# Tuning a nanobody against a Spirosoma Ig-like protein

The target is an Ig-like domain-containing protein from Spirosoma.

Target sequence: MLVSLNSLPQRTLAQAIADPPVQFTILADGKPVGPTSKVPISSQTITLTCQLTPEAHRQHPELDSNVIIKNAVINRVRGTTRVGFLNWSGSGNDLSIAFAPAEAPGDRYIIQLEDARIQYKNGTSMRLQKPIFYTISFRD

Starting nanobody, numbered sequentially along the chain: QVQLVESGGGLVRTGGSLRLSCAASGSISSILAVKWYRQAPGLQREWIATIFSSGNTMYASSVEGRFTGSRENEETVYLYLNNLEPEDTAVYYCEVVDRRTRESYWGQGTQVTVSS

A model of the two together, with the target as the first chain:
Amino acid sequence: MLVSLNSLPQRTLAQAIADPPVQFTILADGKPVGPTSKVPISSQTITLTCQLTPEAHRQHPELDSNVIIKNAVINRVRGTTRVGFLNWSGSGNDLSIAFAPAEAPGDRYIIQLEDARIQYKNGTSMRLQKPIFYTISFRD
Amino acid sequence: QVQLVESGGGLVRTGGSLRLSCAASGSISSILAVKWYRQAPGLQREWIATIFSSGNTMYASSVEGRFTGSRENEETVYLYLNNLEPEDTAVYYCEVVDRRTRESYWGQGTQVTVSS
């Protein structure tokens, strides 16, 4: 069976190799929280956005830098035990949670992105294959 | 003065369902969150759910898949208790947190009794 070069699949091999690295931006009541800083326990809204690292974006100019978050689980963890959870869904590139601060000192929220997508500038997208987790700790 | 009224408790058989309500009235300017707790005889009070102003609900792991919170309006929320078991027997309390003052207000509780 002969296969001409003109009949090669239109899919690109680069997209199938690995998830590009991502980073997060956190706002607490609209104010930036540094990557190693804890969120004030008095916060009423936490906004998390996910984007390609600058290096990954330079290496993949065909991708938009923003990661679309479709679904996530916010796990409330005390010590090593999950004591609660929230199933979150949205339609944009940010995850905004209107919630009261943690009820007990030392609880953390571990956000697990269930459905996160990277968009090509041509309008198509790919779903990230590996689970992505982010931990929010609180102060005060 | 703020008043909270829980209602909807009662006696049900195993596998039954109830709808609890928590209604706030009075001088609350806006509600940050409504939290549900329960206290079984001889046990500590247990947090079971938080219904946020957004409508999002955080559940305790102990009630996963059986209880559903919903917001009716600014002052009223429901907690749907499904597939009830005798271990769910408790007095159920709501706590309302005022957004502006951060003060908490508690109701007197509503009894849920689940028979075999």

All structures and changes in binding described here come from computation, not from experiment.

## 1. R99G

In the binder's CDR3, Arg99 hydrogen-bonds to the target's loop residue Gln44 through both backbone and side chain. With glycine in its place, the variant is predicted to bind worse and has no reliably modelled pose. Losing the side chain and loosening the backbone may both contribute. The starting sequence remains the working design.

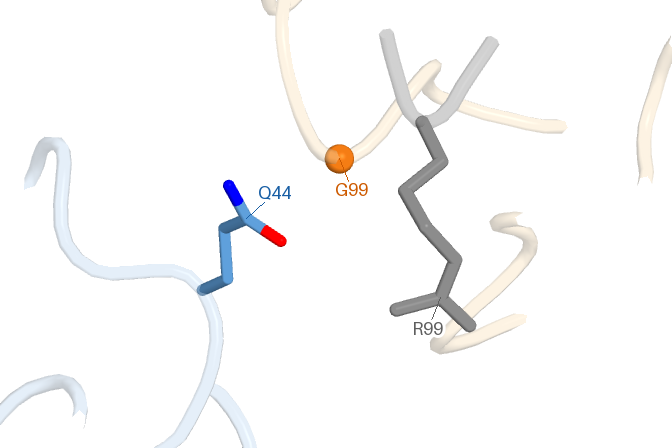
R99G beside target Gln44, with the old side chain in gray, the new residue in orange and the target in blue. The close-ups each come from a single predicted structure, whose polar contacts are dashed; the text follows the consensus of the predictions, so the two can differ.

## 2. L32I

Leu32 in CDR1 rests against target Gln44 and Ala100. Changing it to isoleucine is expected to reduce affinity, and the binder's placement becomes uncertain. The two residues are isomers, so shape is the likely cause: isoleucine branches next to the backbone. Leu32 stays.

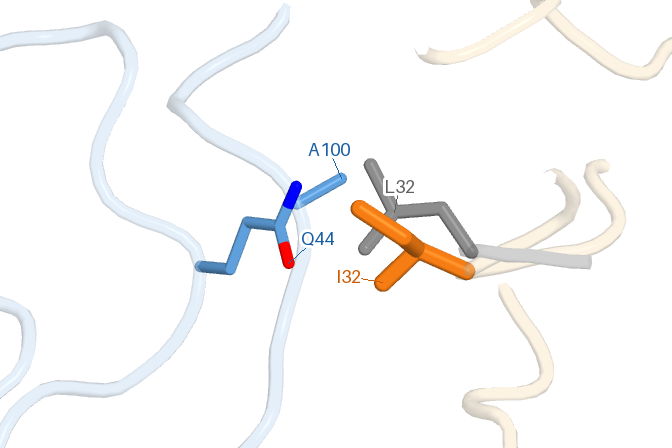
L32I, laid onto the earlier pose, with target Gln44 and Ala100.

## 3. F52V

The CDR2 residue Phe52 covers a nonpolar patch formed by target Leu86, Ala98, Phe99 and Ala100. Valine here is predicted to weaken binding, and no dependable complex emerges. It is probably too short to span the patch, and the mutation is dropped.

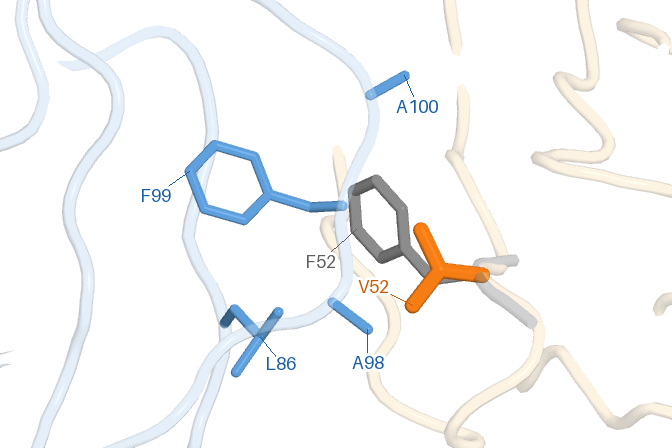
F52V, overlaid on the earlier pose, with target Leu86, Ala98, Phe99 and Ala100.

## 4. N56Q

Asn56, also in CDR2, lies against Leu86 on a target strand. Glutamine keeps the amide and adds a methylene group. This variant is predicted to bind better and becomes the working design. Gln56 only grazes Leu86 and Trp88, so although extra reach may help, the contacts do not explain the gain.

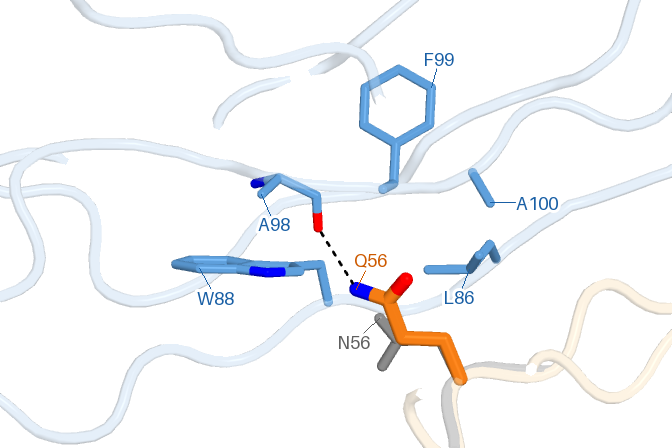
N56Q near target Leu86, Trp88 and Ala98.

## 5. F52I and Q56N

In the working design, Phe52 contacts target Ala100, while Gln56 brushes Leu86 and Trp88. With isoleucine at 52 and asparagine restored at 56, predicted binding is reduced.

Ile52 meets Ala98 and Phe99, Asn56 lies on Leu86 and Trp88 and hydrogen-bonds to the Ala98 backbone, and the binder's Met58 gains Ile74. More contacts evidently need not mean a better design. Undoing N56Q and losing the ring could each contribute, and neither mutation is kept.

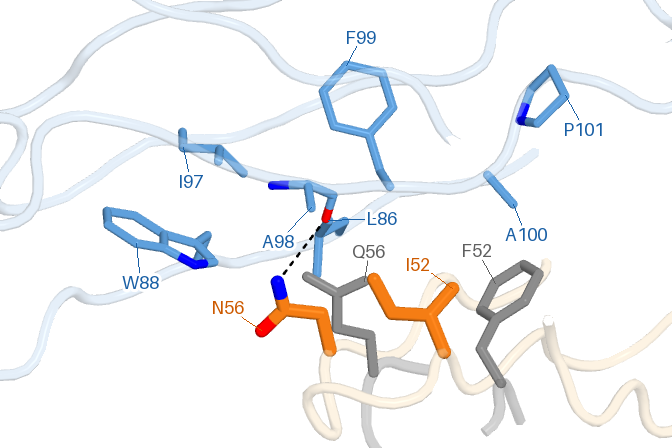
F52I and Q56N among target Leu86, Trp88, Ala98, Phe99 and Ala100.

## 6. F52W and T57F

Here Phe52, which contacts target Ala100, becomes tryptophan, and Thr57, which just reaches Phe85 and Leu86, becomes phenylalanine. The variant is predicted to bind far worse and is discarded. Its pose is unresolved. Two enlarged side chains may crowd CDR2, but their effects cannot be separated.

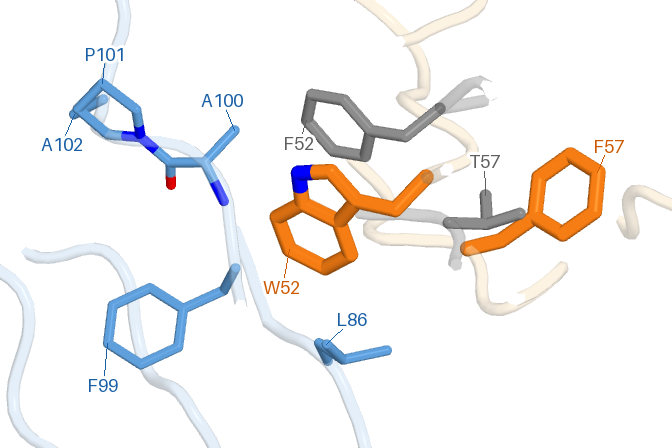
F52W and T57F, shown with target Leu86, Phe99, Ala100 and Pro101.

## 7. F52V and Y59K

Valine again replaces Phe52 beside target Ala100, this time with lysine replacing Tyr59. That CDR2 tyrosine leans on target Phe85, and their backbones share a hydrogen bond. The pair is expected to reduce affinity sharply, and the model finds no convincing arrangement. F52V was already unfavorable alone, so the lysine's share is unclear. Both aromatic residues stay.

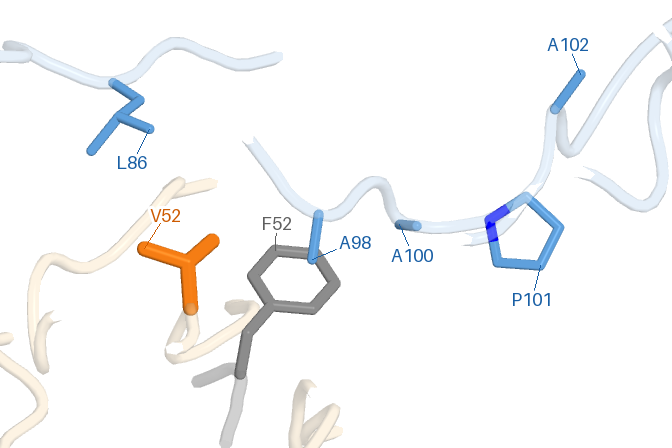
The F52V mutation with target Leu86, Ala98, Ala100 and Pro101.

## 8. L32F

In the current model, Leu32 makes only glancing contact with target Gln44. Phenylalanine at this position is predicted to strengthen binding. Its ring settles against both Gln44 and Ala100, suggesting that a larger, flatter side chain fills the space between these target loops more fully. L32F joins N56Q in the working design.

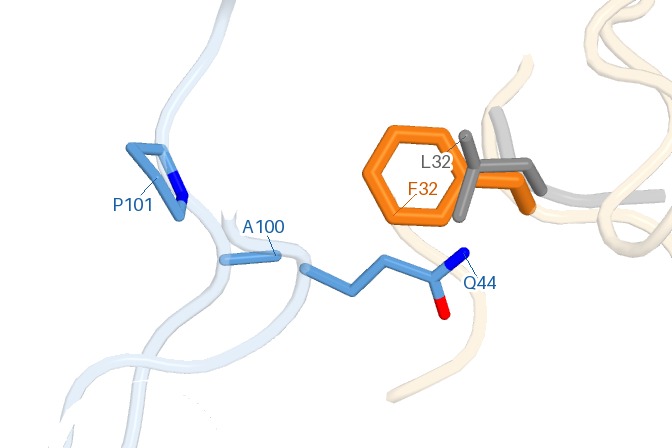
L32F beside target Gln44, Ala100 and Pro101.

## 9. F52Y

Phe52 now sits against target Leu86, Ala100 and Pro101. When tyrosine adds a hydroxyl to this ring, predicted binding is improved, and the mutation is carried forward.

Tyr52 contacts Leu86 and Phe99 and hydrogen-bonds to the Ala100 backbone. The binder's Phe32 also trades Gln44 for Thr45, Ala98 and Phe99. Tyrosine probably suits the site because it preserves the ring's shape while offering a partner to exposed backbone.

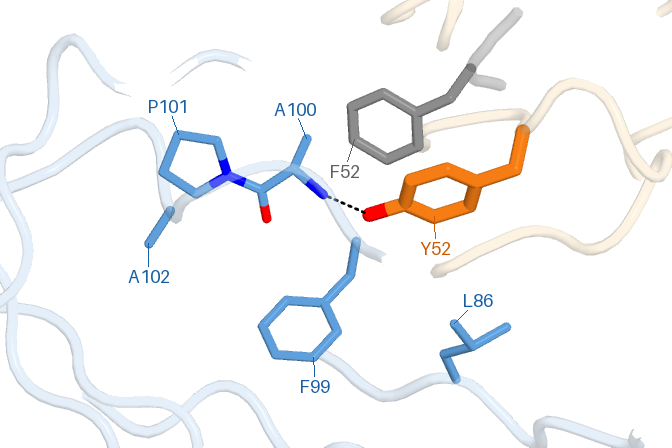
F52Y with target Leu86, Phe99, Ala100 and Pro101.

## 10. Y59N and R99D

Tyr59 forms its backbone hydrogen bond with target Phe85, and Arg99 lightly touches Thr45. Replacing them with asparagine and aspartate, respectively, is predicted to weaken binding greatly, so neither is adopted.

Asn59 retains the backbone bond and Asp99 skims Gln44, but the binder's Glu64 loses its salt bridge to target Arg82. Removing the ring may unsettle that end of the interface, although the charge reversal at 99 could matter as much.

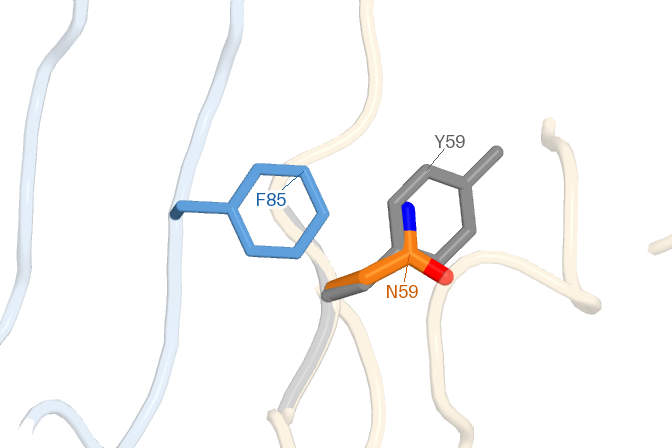
The Y59N mutation next to target Phe85.

## 11. F32M

Phe32 contacts target Thr45, Ala98, Phe99 and Ala100. The variant with flexible methionine here is inferior by the score, and phenylalanine is retained.

Met32 touches the same residues, but the binder's Lys35 gives up its salt bridge to target Glu103 for a hydrogen bond to the Pro101 backbone, and its Trp47 picks up Ala102. A rigid ring may be better at holding the binder where that charge pair can form.

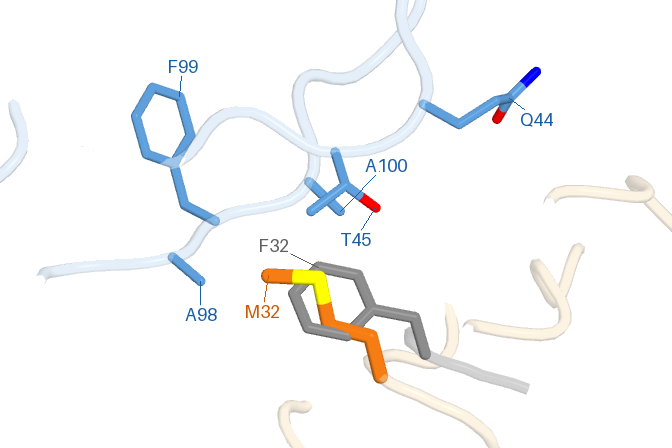
F32M among target Gln44, Thr45, Ala98, Phe99 and Ala100.

## 12. Q56T and Y59K

Gln56 now rests on target Trp88 and hydrogen-bonds to the Ser89 backbone, while Tyr59 pairs with the backbone of Phe85. With threonine at 56 and lysine at 59, the variant is predicted to bind much worse and is set aside.

Thr56 reaches only Leu86. Lys59 keeps the backbone bond and lies against Phe85, but the binder's Ser61 loses a hydrogen bond to the Val83 backbone. Shorter reach at 56, disturbed pairing near 59, or both could be responsible.

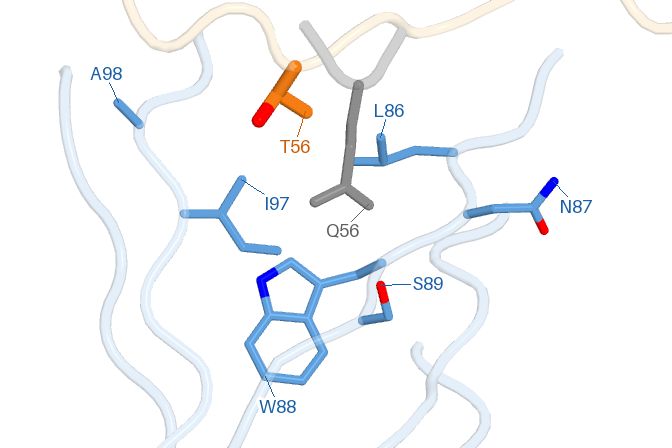
The Q56T mutation with target Leu86, Trp88, Ser89 and Ala98.

## 13. S54R

Ser54 in CDR2 has no consistent contact with the target. With arginine here, predicted binding is essentially unchanged, and the working design keeps serine. Arg54 does form a salt bridge with target Asp94 and a hydrogen bond to the Ser89 backbone. At the interface rim, the cost of shedding water and immobilizing a long side chain may cancel these gains.

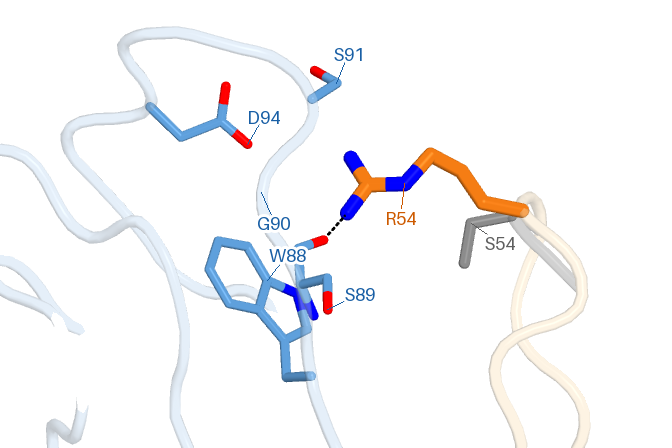
S54R near target Ser89 and Asp94.

## 14. M58I

Met58 in CDR2 nestles among the target's strand residues Ile74, Phe85, Leu86 and Tyr109. Isoleucine is expected to reduce affinity severely, and the variant cannot be placed on the target with confidence. Both residues are hydrophobic, which suggests that this site needs methionine's long, unbranched, adaptable shape. Met58 stays.

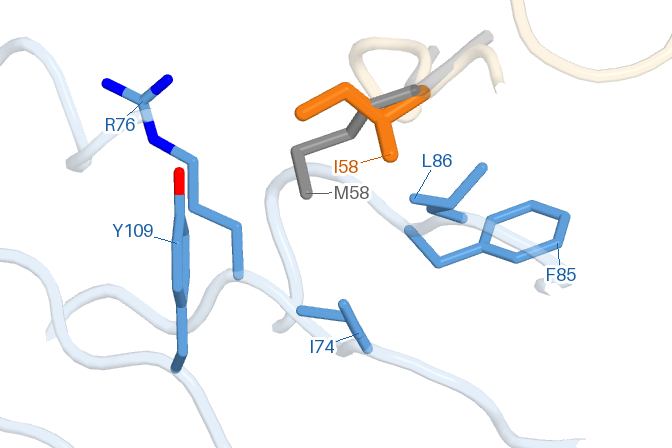
M58I, superimposed on the earlier pose, with target Ile74, Arg76, Phe85, Leu86 and Tyr109.

## 15. T57I and R102H

Thr57 has marginal contact with target Phe85 and Leu86, as Arg102 in CDR3 does with Gln44. Changing them to isoleucine and histidine, respectively, is expected to enhance affinity, and both enter the working design.

Ile57 remains marginal, and His102 has no persistent target contact. Elsewhere, Gln56 gains Leu86 and a hydrogen bond to the Ala98 backbone, Met58 gains Gly84, and Phe32 lets go of Thr45, Ala98 and Phe99. The benefit may come indirectly from a reseated CDR2, but neither mutation can be credited alone.

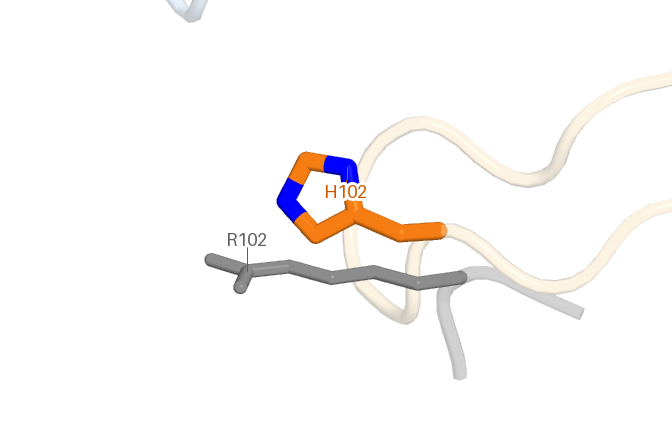
R102H, with the old binder laid onto the new pose and no target residue close enough to draw.

## 16. Y52W

Tyr52 presently contacts target Ala100. The bulkier tryptophan is predicted to weaken binding and is not kept. Trp52 spreads over Leu86, Ala98, Phe99 and Ala100, and the binder's Phe32 and His102 both reach Gln44, yet Met58 loses Gly84. The larger ring system may gain local contact at the expense of the fit along the target strand.

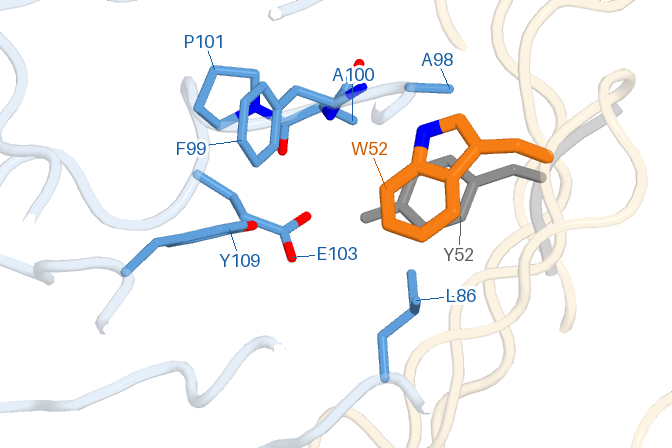
Y52W with target Leu86, Ala98, Phe99 and Ala100.

## 17. R99I

Arg99 now lies against target Gln44. With isoleucine substituted, predicted binding is reduced, so arginine remains.

Ile99 still contacts Gln44 and hydrogen-bonds to it through its own backbone. Tyr52 gains Leu86, Ala98 and Phe99, but Gln56 loses Leu86 and Met58 loses Gly84. As with tryptophan at 52, the binder may be rocking away from the strand. A long polar side chain also seems the more natural neighbor for a glutamine.

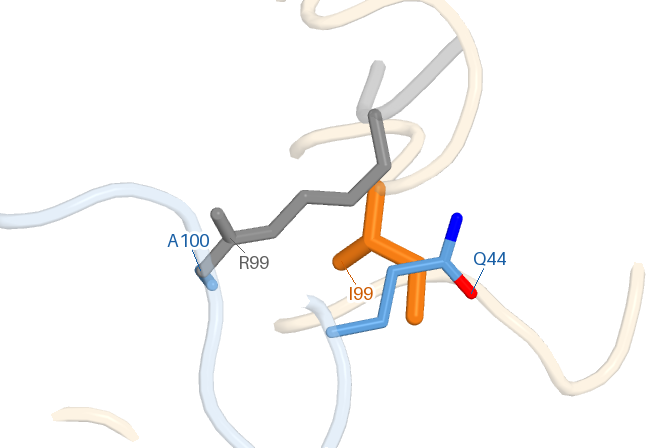
R99I beside target Gln44 and Ala100.

## 18. Y52L

Leucine replaces Tyr52, the ring that rests on target Ala100. This variant is predicted to bind far worse and is dropped. The binder shifts position, so that Leu52 meets Ile97, Phe32 gains Ala98, and Met58 loses Gly84. Together with the valine result, this suggests that a flat ring at 52 helps set the pose in a way that hydrophobicity alone cannot.

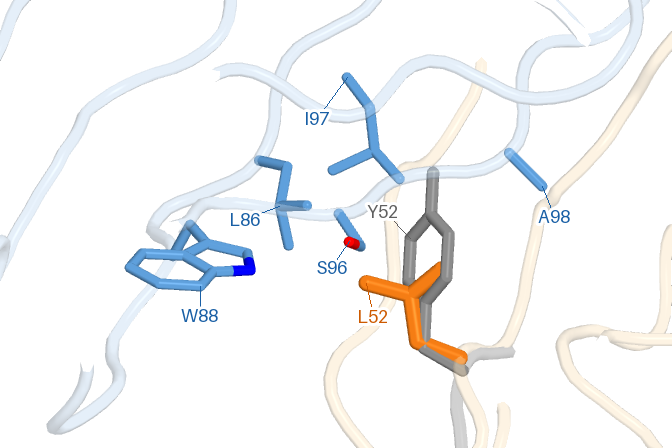
Y52L, with the old binder laid onto the new pose, near target Leu86, Trp88, Ile97 and Ala98.

## The resulting design

The best design overall carries L32F, F52Y, N56Q, T57I and R102H. It is predicted to bind far better than the starting nanobody, and its interface is modelled with confidence.

Final sequence: QVQLVESGGGLVRTGGSLRLSCAASGSISSIFAVKWYRQAPGLQREWIATIYSSGQIMYASSVEGRFTGSRENEETVYLYLNNLEPEDTAVYYCEVVDRRTHESYWGQGTQVTVSS

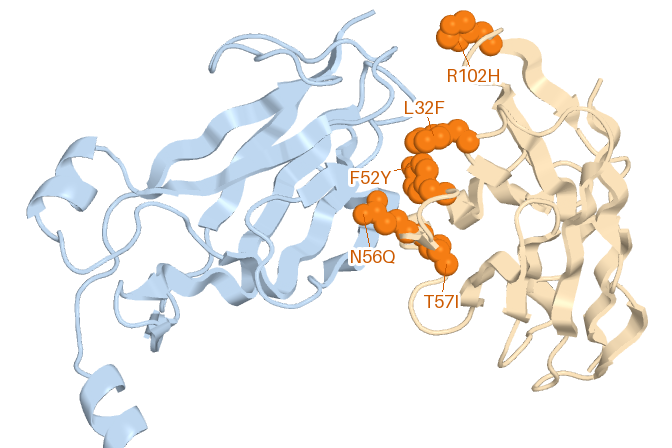
The final complex, with the target in pale blue, the binder in pale orange and the side chains that differ from the start as orange spheres.

## What this target wants from a binder

The predictions favor a binder that lies along the target strand from Arg82 to Leu86. The binder's Tyr59 and Ser61 pair backbone to backbone with target Phe85 and Val83, Trp47 covers Gly84, and an unbranched Met58 fits against Gly84, Phe85, Leu86 and Tyr109. Salt bridges flank this core, from the binder's Glu64 to target Arg82 and from Lys35 to Glu103, which also hydrogen-bonds with the binder's Thr50. Of these binder positions, only 58 was tested alone. Every variant lacking Tyr59 fared much worse, though each carried a second mutation.

Near target Ala100, the predictions favor single aromatic rings: tyrosine at binder position 52 and phenylalanine at 32, although the latter's contacts vary between models. They prefer glutamine to asparagine at 56, beside target Leu86 and Ala98, and arginine to glycine or isoleucine at 99, facing Gln44. Ile57 and His102 are supported only as a pair.

The substitutions to avoid are aliphatic residues or tryptophan at 52, isoleucine or methionine at 32, and isoleucine at 58. An added salt bridge at the rim brings no predicted benefit, and extra contacts appear to be a poor trade when they loosen the fit along the central strand.